The target is a DUF721 domain-containing protein from the Bacteroidota/Chlorobiota group.

Target sequence: MAKRTQRYKKVLQIDKILGDVVENIVDKKKSPLLRIEMAWNNALSSAIAKNCTPERFRRGVLTVKCTNSIWKSEMLFYKDELIERINKELGEELIKDIFFV

Starting nanobody sequence: QVQLQESGGGLVQAGGSLTLSCAVSGLVFRIRTVGWFRQAPGKEREFVAAIDLKFGYTYYTDSVKGRFTISRDNAKNTVFLQMNSLKPEDTAVYYCAARLRLLLFPDGDPKDYDYWGQGTQVTVSS

Every structure here is computed, and every binding outcome is inferred from those models rather than measured.

## Methionine at 102

What does L102M, in the nanobody's CDR3, do? It is predicted to be neutral, so the starting design remains the parent sequence, the one on which the next variant is built. (Residues are numbered sequentially along each chain, not by an antibody scheme.)

The start has no dependable placement on the target, but this variant has one. Its flexible Met102 lies against the target's helical residues Ile48, Trp71, Glu74 and Tyr78, and its backbone hydrogen-bonds to Tyr78. These contacts bring no clear predicted gain.

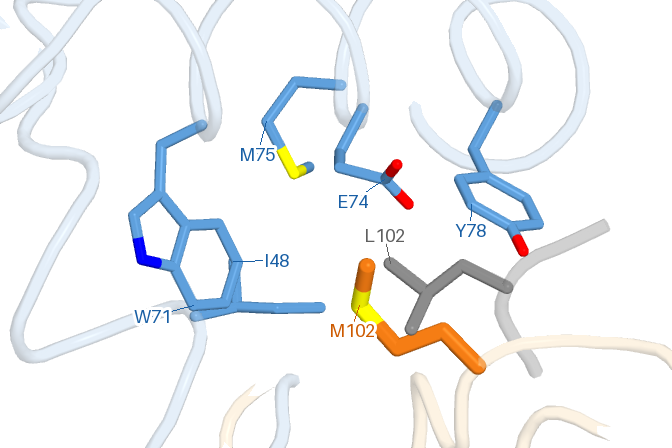
L102M, with the old side chain in gray, the new one in orange, and target residues including Ile48, Trp71 and Tyr78 in blue. Only one of the repeated predictions is pictured each time, with dashes for its possible hydrogen bonds; a bond that most other predictions lack is treated as absent in the text.

## Tyrosine at 105

How does F105Y, further along CDR3, fare? The modelled interaction gets weaker, and the change is dropped. Tyrosine adds just a hydroxyl to the ring, but neither version settles into a reliable position, so there are no contacts to explain the decline.

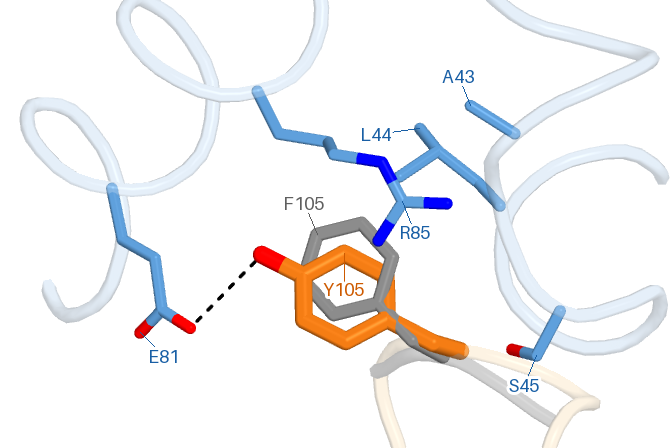
F105Y near target Leu44, Glu81 and Arg85, with the old binder laid onto the new pose.

## Pairing 102 and 105

What happens when the two are combined as L102M+F105Y? Predicted affinity rises, and this variant becomes the parent sequence.

Where the start had no defined interface, Met102 now nestles among the target's Ile48, Trp71, Glu74, Met75 and Tyr78, with its backbone bonded to Tyr78. Tyr105 rests on target Leu44 and Arg85 and hydrogen-bonds to Glu81. Neither change helps alone, which suggests that the two footholds support each other in seating the loop.

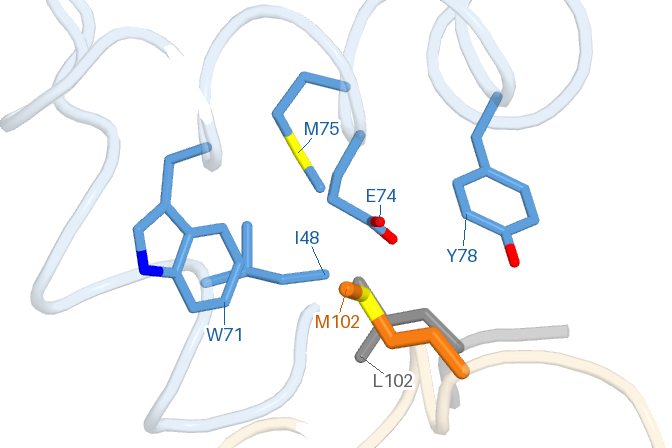
L102M beside target Ile48, Trp71, Glu74, Met75 and Tyr78.

## Arginine at 59

What comes of a positive charge in CDR2, through Y59R? It is computed to be unfavorable. The parent's Tyr59 leans on Ser45 in a target loop, while the arginine variant has no convincing docked position. A long, charged chain may be a poor substitute for the ring's flat surface.

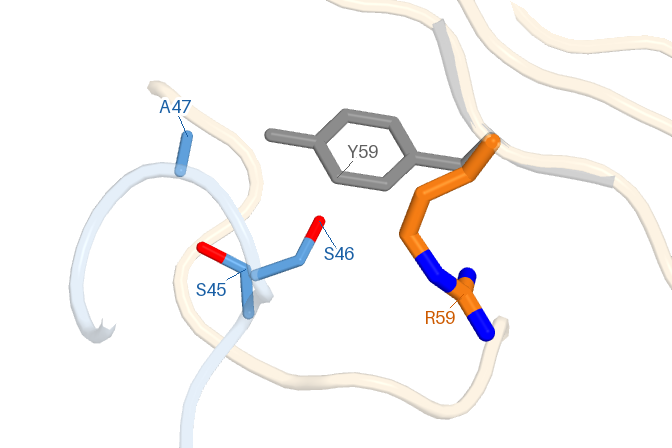
Y59R laid onto the parent's pose, near target Ser45, Ser46 and Ala47.

## Serine at 59

And a small side chain in the same place, Y59S? Predicted affinity falls sharply. Serine is probably too short to cover target Ser45 as Tyr59 does, and again the nanobody's placement becomes uncertain. Both replacements remove the aromatic ring, so that may be what matters. Tyr59 stays.

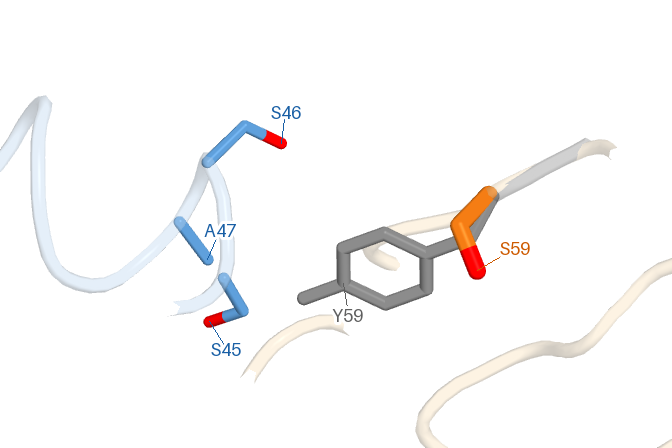
Y59S superimposed on the parent's pose, with target Ser45, Ser46 and Ala47.

## Isoleucine at 104, asparagine at 105

How does CDR3 respond to L104I+Y105N? The pair is predicted to be neutral and is not carried forward.

Like leucine, Ile104 makes a backbone-to-backbone hydrogen bond with target Ser45 and touches Ile48, Tyr78 and Glu81. It also reaches Arg85. Asn105 keeps tyrosine's contact with Arg85 but gives up Leu44 and the bond to Glu81. A similarly sized hydrophobe at 104 seems to preserve the fit, and may offset the losses next door.

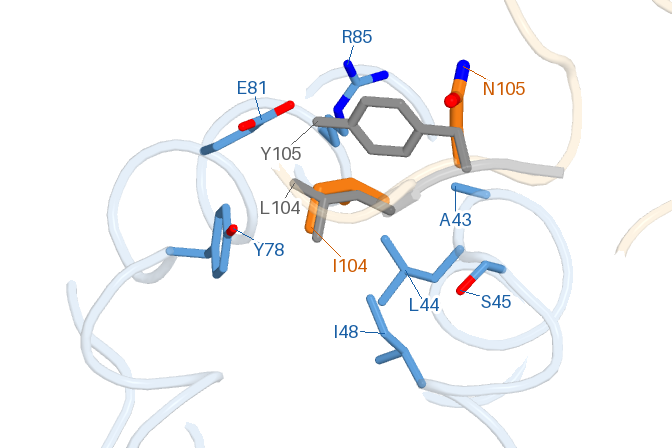
L104I+Y105N among target Leu44, Ser45, Ile48, Tyr78, Glu81 and Arg85.

## Tyrosine at 101, alanine at 104

What is the effect of R101Y+L104A? It is predicted to be strongly deleterious.

In the parent's CDR3, Arg101 lies along target Tyr78 and forms a salt bridge with Glu81, while Leu104 meets both of those residues and Ile48. Tyrosine removes the charge, alanine removes most of the hydrophobic bulk, and no clear binding mode remains. Either loss could be responsible.

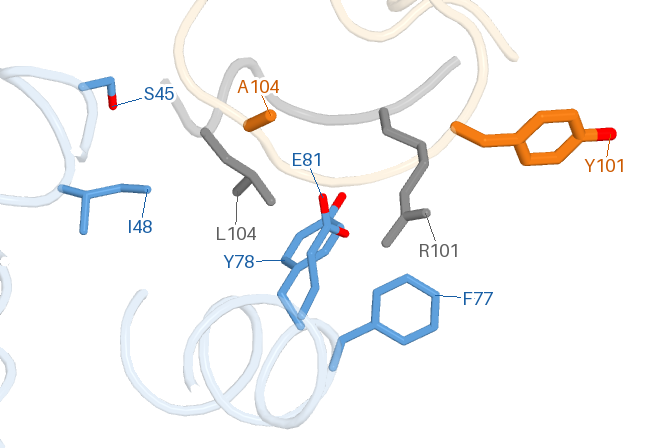
R101Y+L104A laid onto the parent's pose, near target Ile48, Tyr78 and Glu81.

## Serine at 30

Does R30S, in CDR1, make a difference? Predicted affinity stays about level, and the parent sequence keeps Arg30. Neither arginine nor serine touches the target consistently here, which probably explains why removing the charge matters so little.

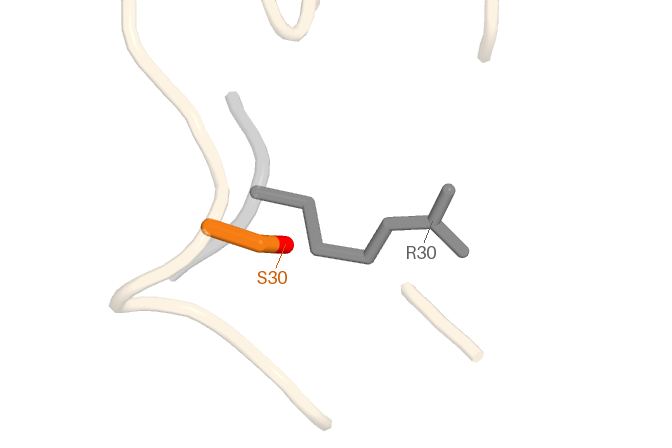
R30S, with no target residue close enough to draw.

## Leucine at 57, tyrosine at 104

What if CDR2 and CDR3 trade residue types, in Y57L+L104Y? The modelled interaction gets much weaker, and the variant is set aside.

The parent's Tyr57 sits on target Ala47 and hydrogen-bonds to Asn51, a bond that leucine's side chain cannot make. At 104, tyrosine may be too large for the space leucine occupies beside target Ile48 and Tyr78. The variant cannot be placed reliably, and the two effects cannot be separated.

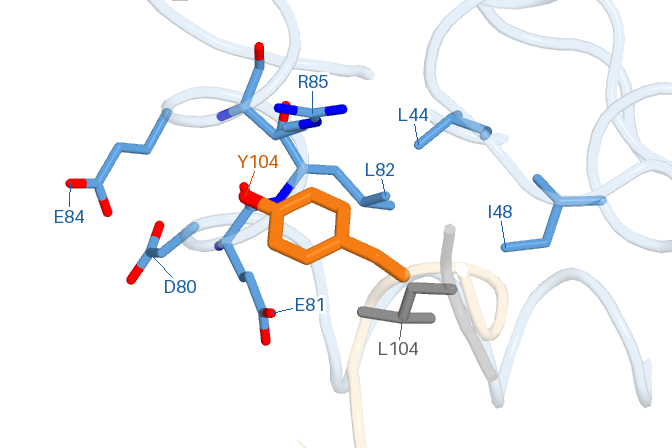
L104Y overlaid on the parent's pose, with target residues including Leu44, Ile48, Glu81 and Arg85.

## Asparagine at 104

What does L104N do by itself? It is computed to be highly unfavorable, so Leu104 stays.

Asparagine is close to leucine in size, but polar. Leucine's contacts with target Ile48, Tyr78 and Glu81, and its backbone bond to Ser45, give way to a poorly defined complex. Because this change comes alone, it suggests that the site needs a nonpolar side chain: an amide is costly to bury without hydrogen-bond partners.

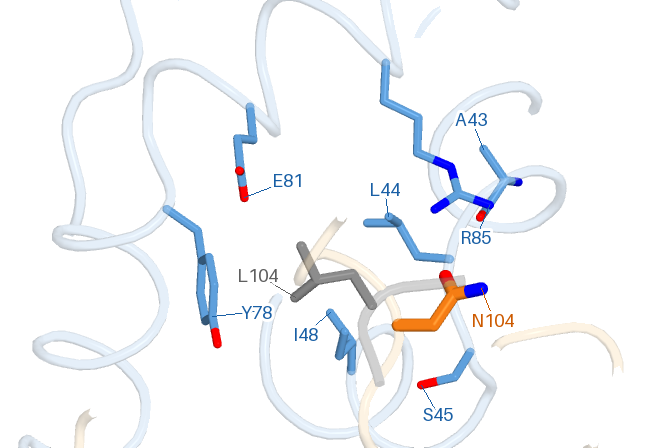
L104N near target Ser45, Ile48, Tyr78 and Glu81.

## Tryptophan at 54, tyrosine at 104

How do two large aromatics, K54W+L104Y, fare? Predicted affinity drops steeply, and neither is kept.

Lys54 in CDR2 forms a salt bridge with target Glu74, which tryptophan cannot replace, and the variant finds no settled position. Both variants carrying Tyr104 do badly, consistent with crowding where leucine used to fit, but each has a second change that could be to blame.

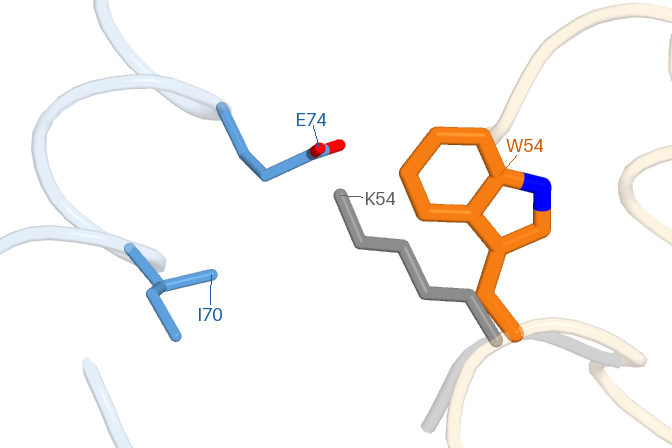
K54W laid onto the parent's pose, beside target Ile70 and Glu74.

## Phenylalanine at 105, glutamate at 107

What follows from Y105F+D107E in CDR3? The pair is predicted to be beneficial and joins Met102 in the parent sequence.

Phe105 still rests on target Leu44 and Arg85, though the bond to Glu81 goes with the hydroxyl. Neither Asp107 nor Glu107 holds a persistent contact in this comparison, so the contacts do not explain the gain. However, this variant differs from the neutral L102M variant only by D107E, which points indirectly to the longer acidic side chain.

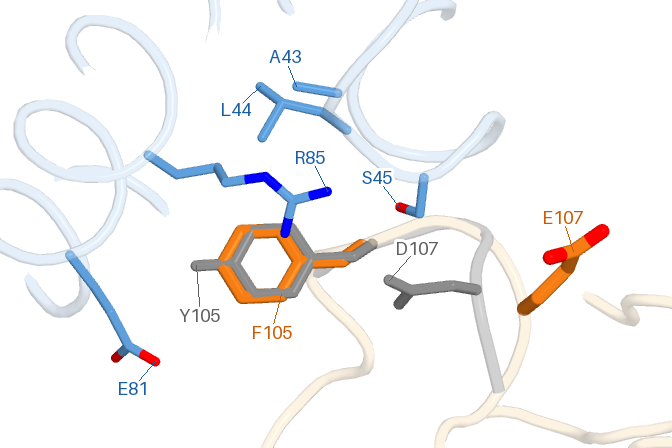
Y105F+D107E near target Leu44, Glu81 and Arg85.

## Arginine at 57

Where does Y57R take the new parent? The modelled interaction becomes far weaker, and Tyr57 is retained.

That CDR2 tyrosine now touches target Trp71 as well as Ala47, and still bonds to Asn51. With arginine, the docking is no longer trustworthy. The ring seems to supply packing and a well-placed polar tip together, which a flexible, charged chain may struggle to match.

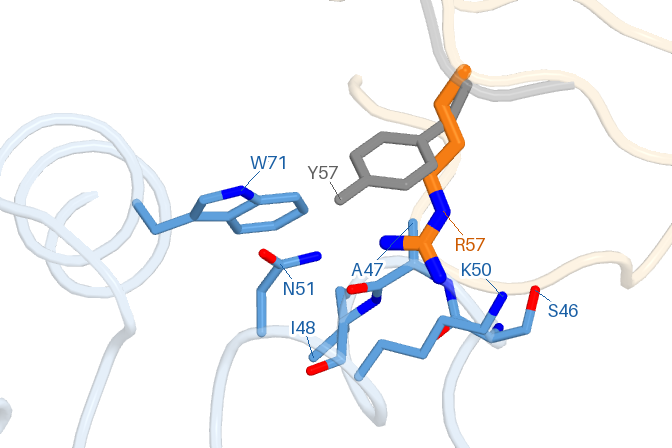
Y57R superimposed on the parent's pose, near target Ala47, Lys50, Asn51 and Trp71.

## Tyrosine at 55, isoleucine at 59

What about F55Y+Y59I, both in CDR2? The combination is predicted to be strongly deleterious and is discarded.

Tyr55 keeps phenylalanine's contacts with target Ile70 and Trp71, and hydrogen-bonds to Glu74 instead of simply resting against it. Ile59 touches target Ser45, whereas Tyr59 in this parent touches Ala47. Elsewhere, the binder's Tyr57 gains contact with Ile48 but loses its bond to Asn51, and its Leu103 loses a backbone bond to Ser45. Those losses may outweigh the new bond.

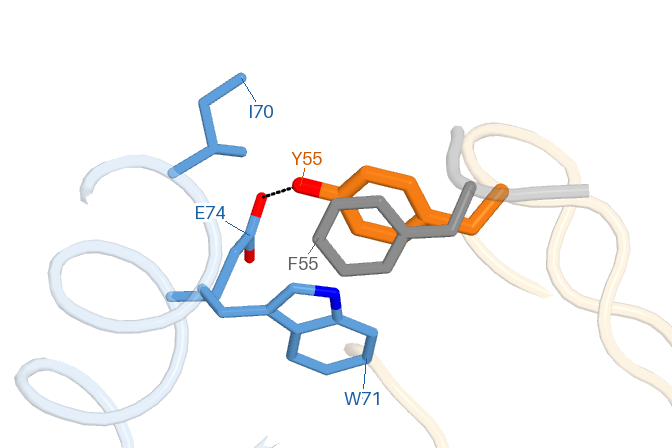
F55Y beside target Ile70, Trp71 and Glu74.

## Tyrosine at 55 alone

What does F55Y do without its partner? It is predicted to be neutral, and the parent sequence keeps Phe55.

Of the target's Ile70, Trp71 and Glu74, the new ring retains only Trp71, and the binder's Met102 loses its backbone bond to Tyr78. In possible compensation, Tyr57 picks up target Ser46 and Lys50, and Tyr59 also reaches Ser46. This implicates Y59I, alone or in combination, in the previous variant's large decline.

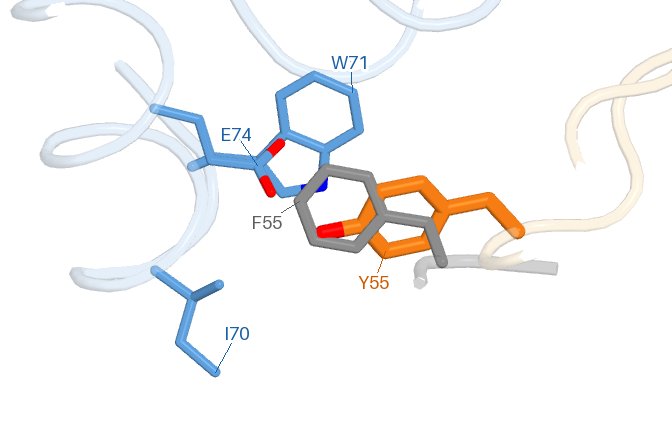
The single change F55Y, with target Ile70, Trp71 and Glu74.

## Arginine at 103, phenylalanine at 104

How does L103R+L104F play out? Predicted affinity falls a long way, so both leucines stay.

These CDR3 residues hold target Ser45 through their backbones, and Leu104 also fits against Ile48, Tyr78 and Glu81. The variant has no well-defined position. Backbone bonds can in principle survive a substitution, but a bulkier ring or a new charge could push the loop out of register.

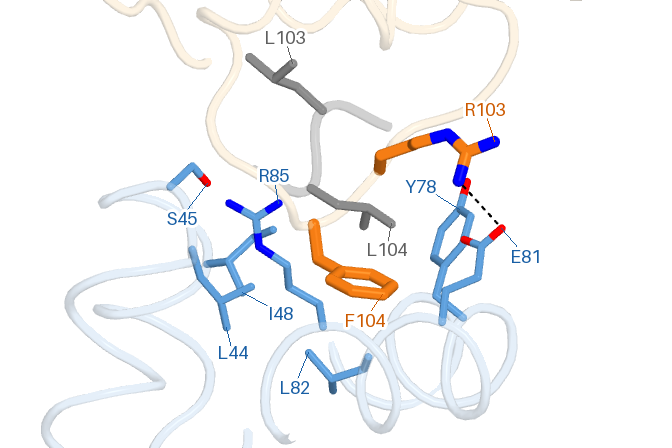
L103R+L104F laid onto the parent's pose, near target Ser45, Ile48, Tyr78 and Glu81.

## Isoleucine at 108

What does adding a side chain in CDR3, with G108I, do? It is computed to be favorable and is kept.

Neither residue makes lasting contact with the target, and the only other difference is that the binder's Met102 stops touching Glu74, so the contacts offer no explanation. One possibility is that replacing flexible glycine with branched isoleucine restricts the loop to a useful shape.

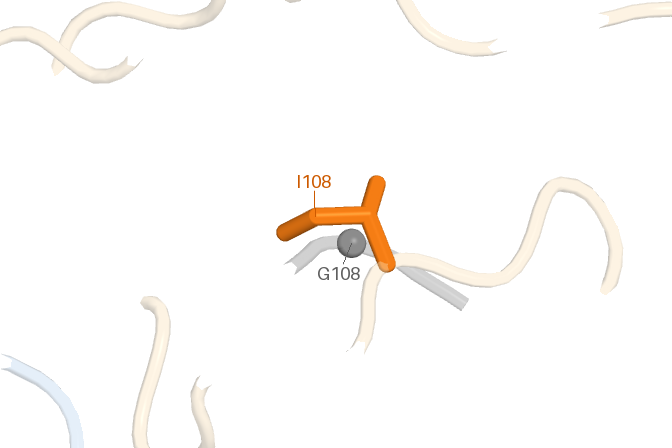
G108I, with no target residue near enough to show.

## What this target wants

The best design carries L102M+D107E+G108I, with position 105 back at its original phenylalanine. Its modelled interface is well defined, and its predicted binding is far better than the start's.

Final sequence: QVQLQESGGGLVQAGGSLTLSCAVSGLVFRIRTVGWFRQAPGKEREFVAAIDLKFGYTYYTDSVKGRFTISRDNAKNTVFLQMNSLKPEDTAVYYCAARLRMLLFPEIDPKDYDYWGQGTQVTVSS

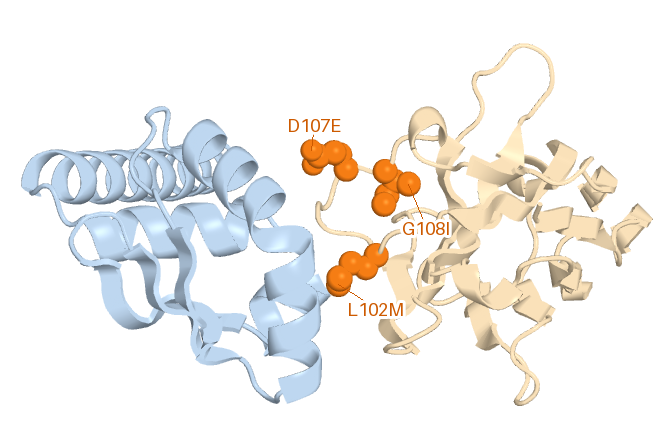
The final complex, with the target in pale blue, the binder in pale orange, and side chains that differ from the start as orange spheres.

The predictions favor a hydrophobic CDR3 laid across the target's helices and the Leu44–Ser45 loop. The binder's Met102 fits among Ile48, Trp71, Met75 and Tyr78, while the backbones of Leu103 and Leu104 bond to Ser45. Position 104 appears to need a medium-sized aliphatic side chain, leucine or perhaps isoleucine. Phe105 and Pro106 cover target Leu44, though the preference at 105 depends on its neighbors. Isoleucine is favored over glycine at 108, despite having no steady contact.

In CDR2, the models favor aromatic rings: phenylalanine or tyrosine at 55 against target Trp71, and tyrosines at 57 and 59. Complementary charges surround this core in the final model, where the binder's Arg32 and Lys54 pair with target Glu74, Arg101 with Glu81, and Glu107 with Arg85.

The predictions argue against asparagine at 104, arginine at 57 and removing the ring at 59. They also disfavor alanine or aromatics at 104, arginine at 103, and giving up the charges at 54 and 101, although that evidence comes only from paired changes.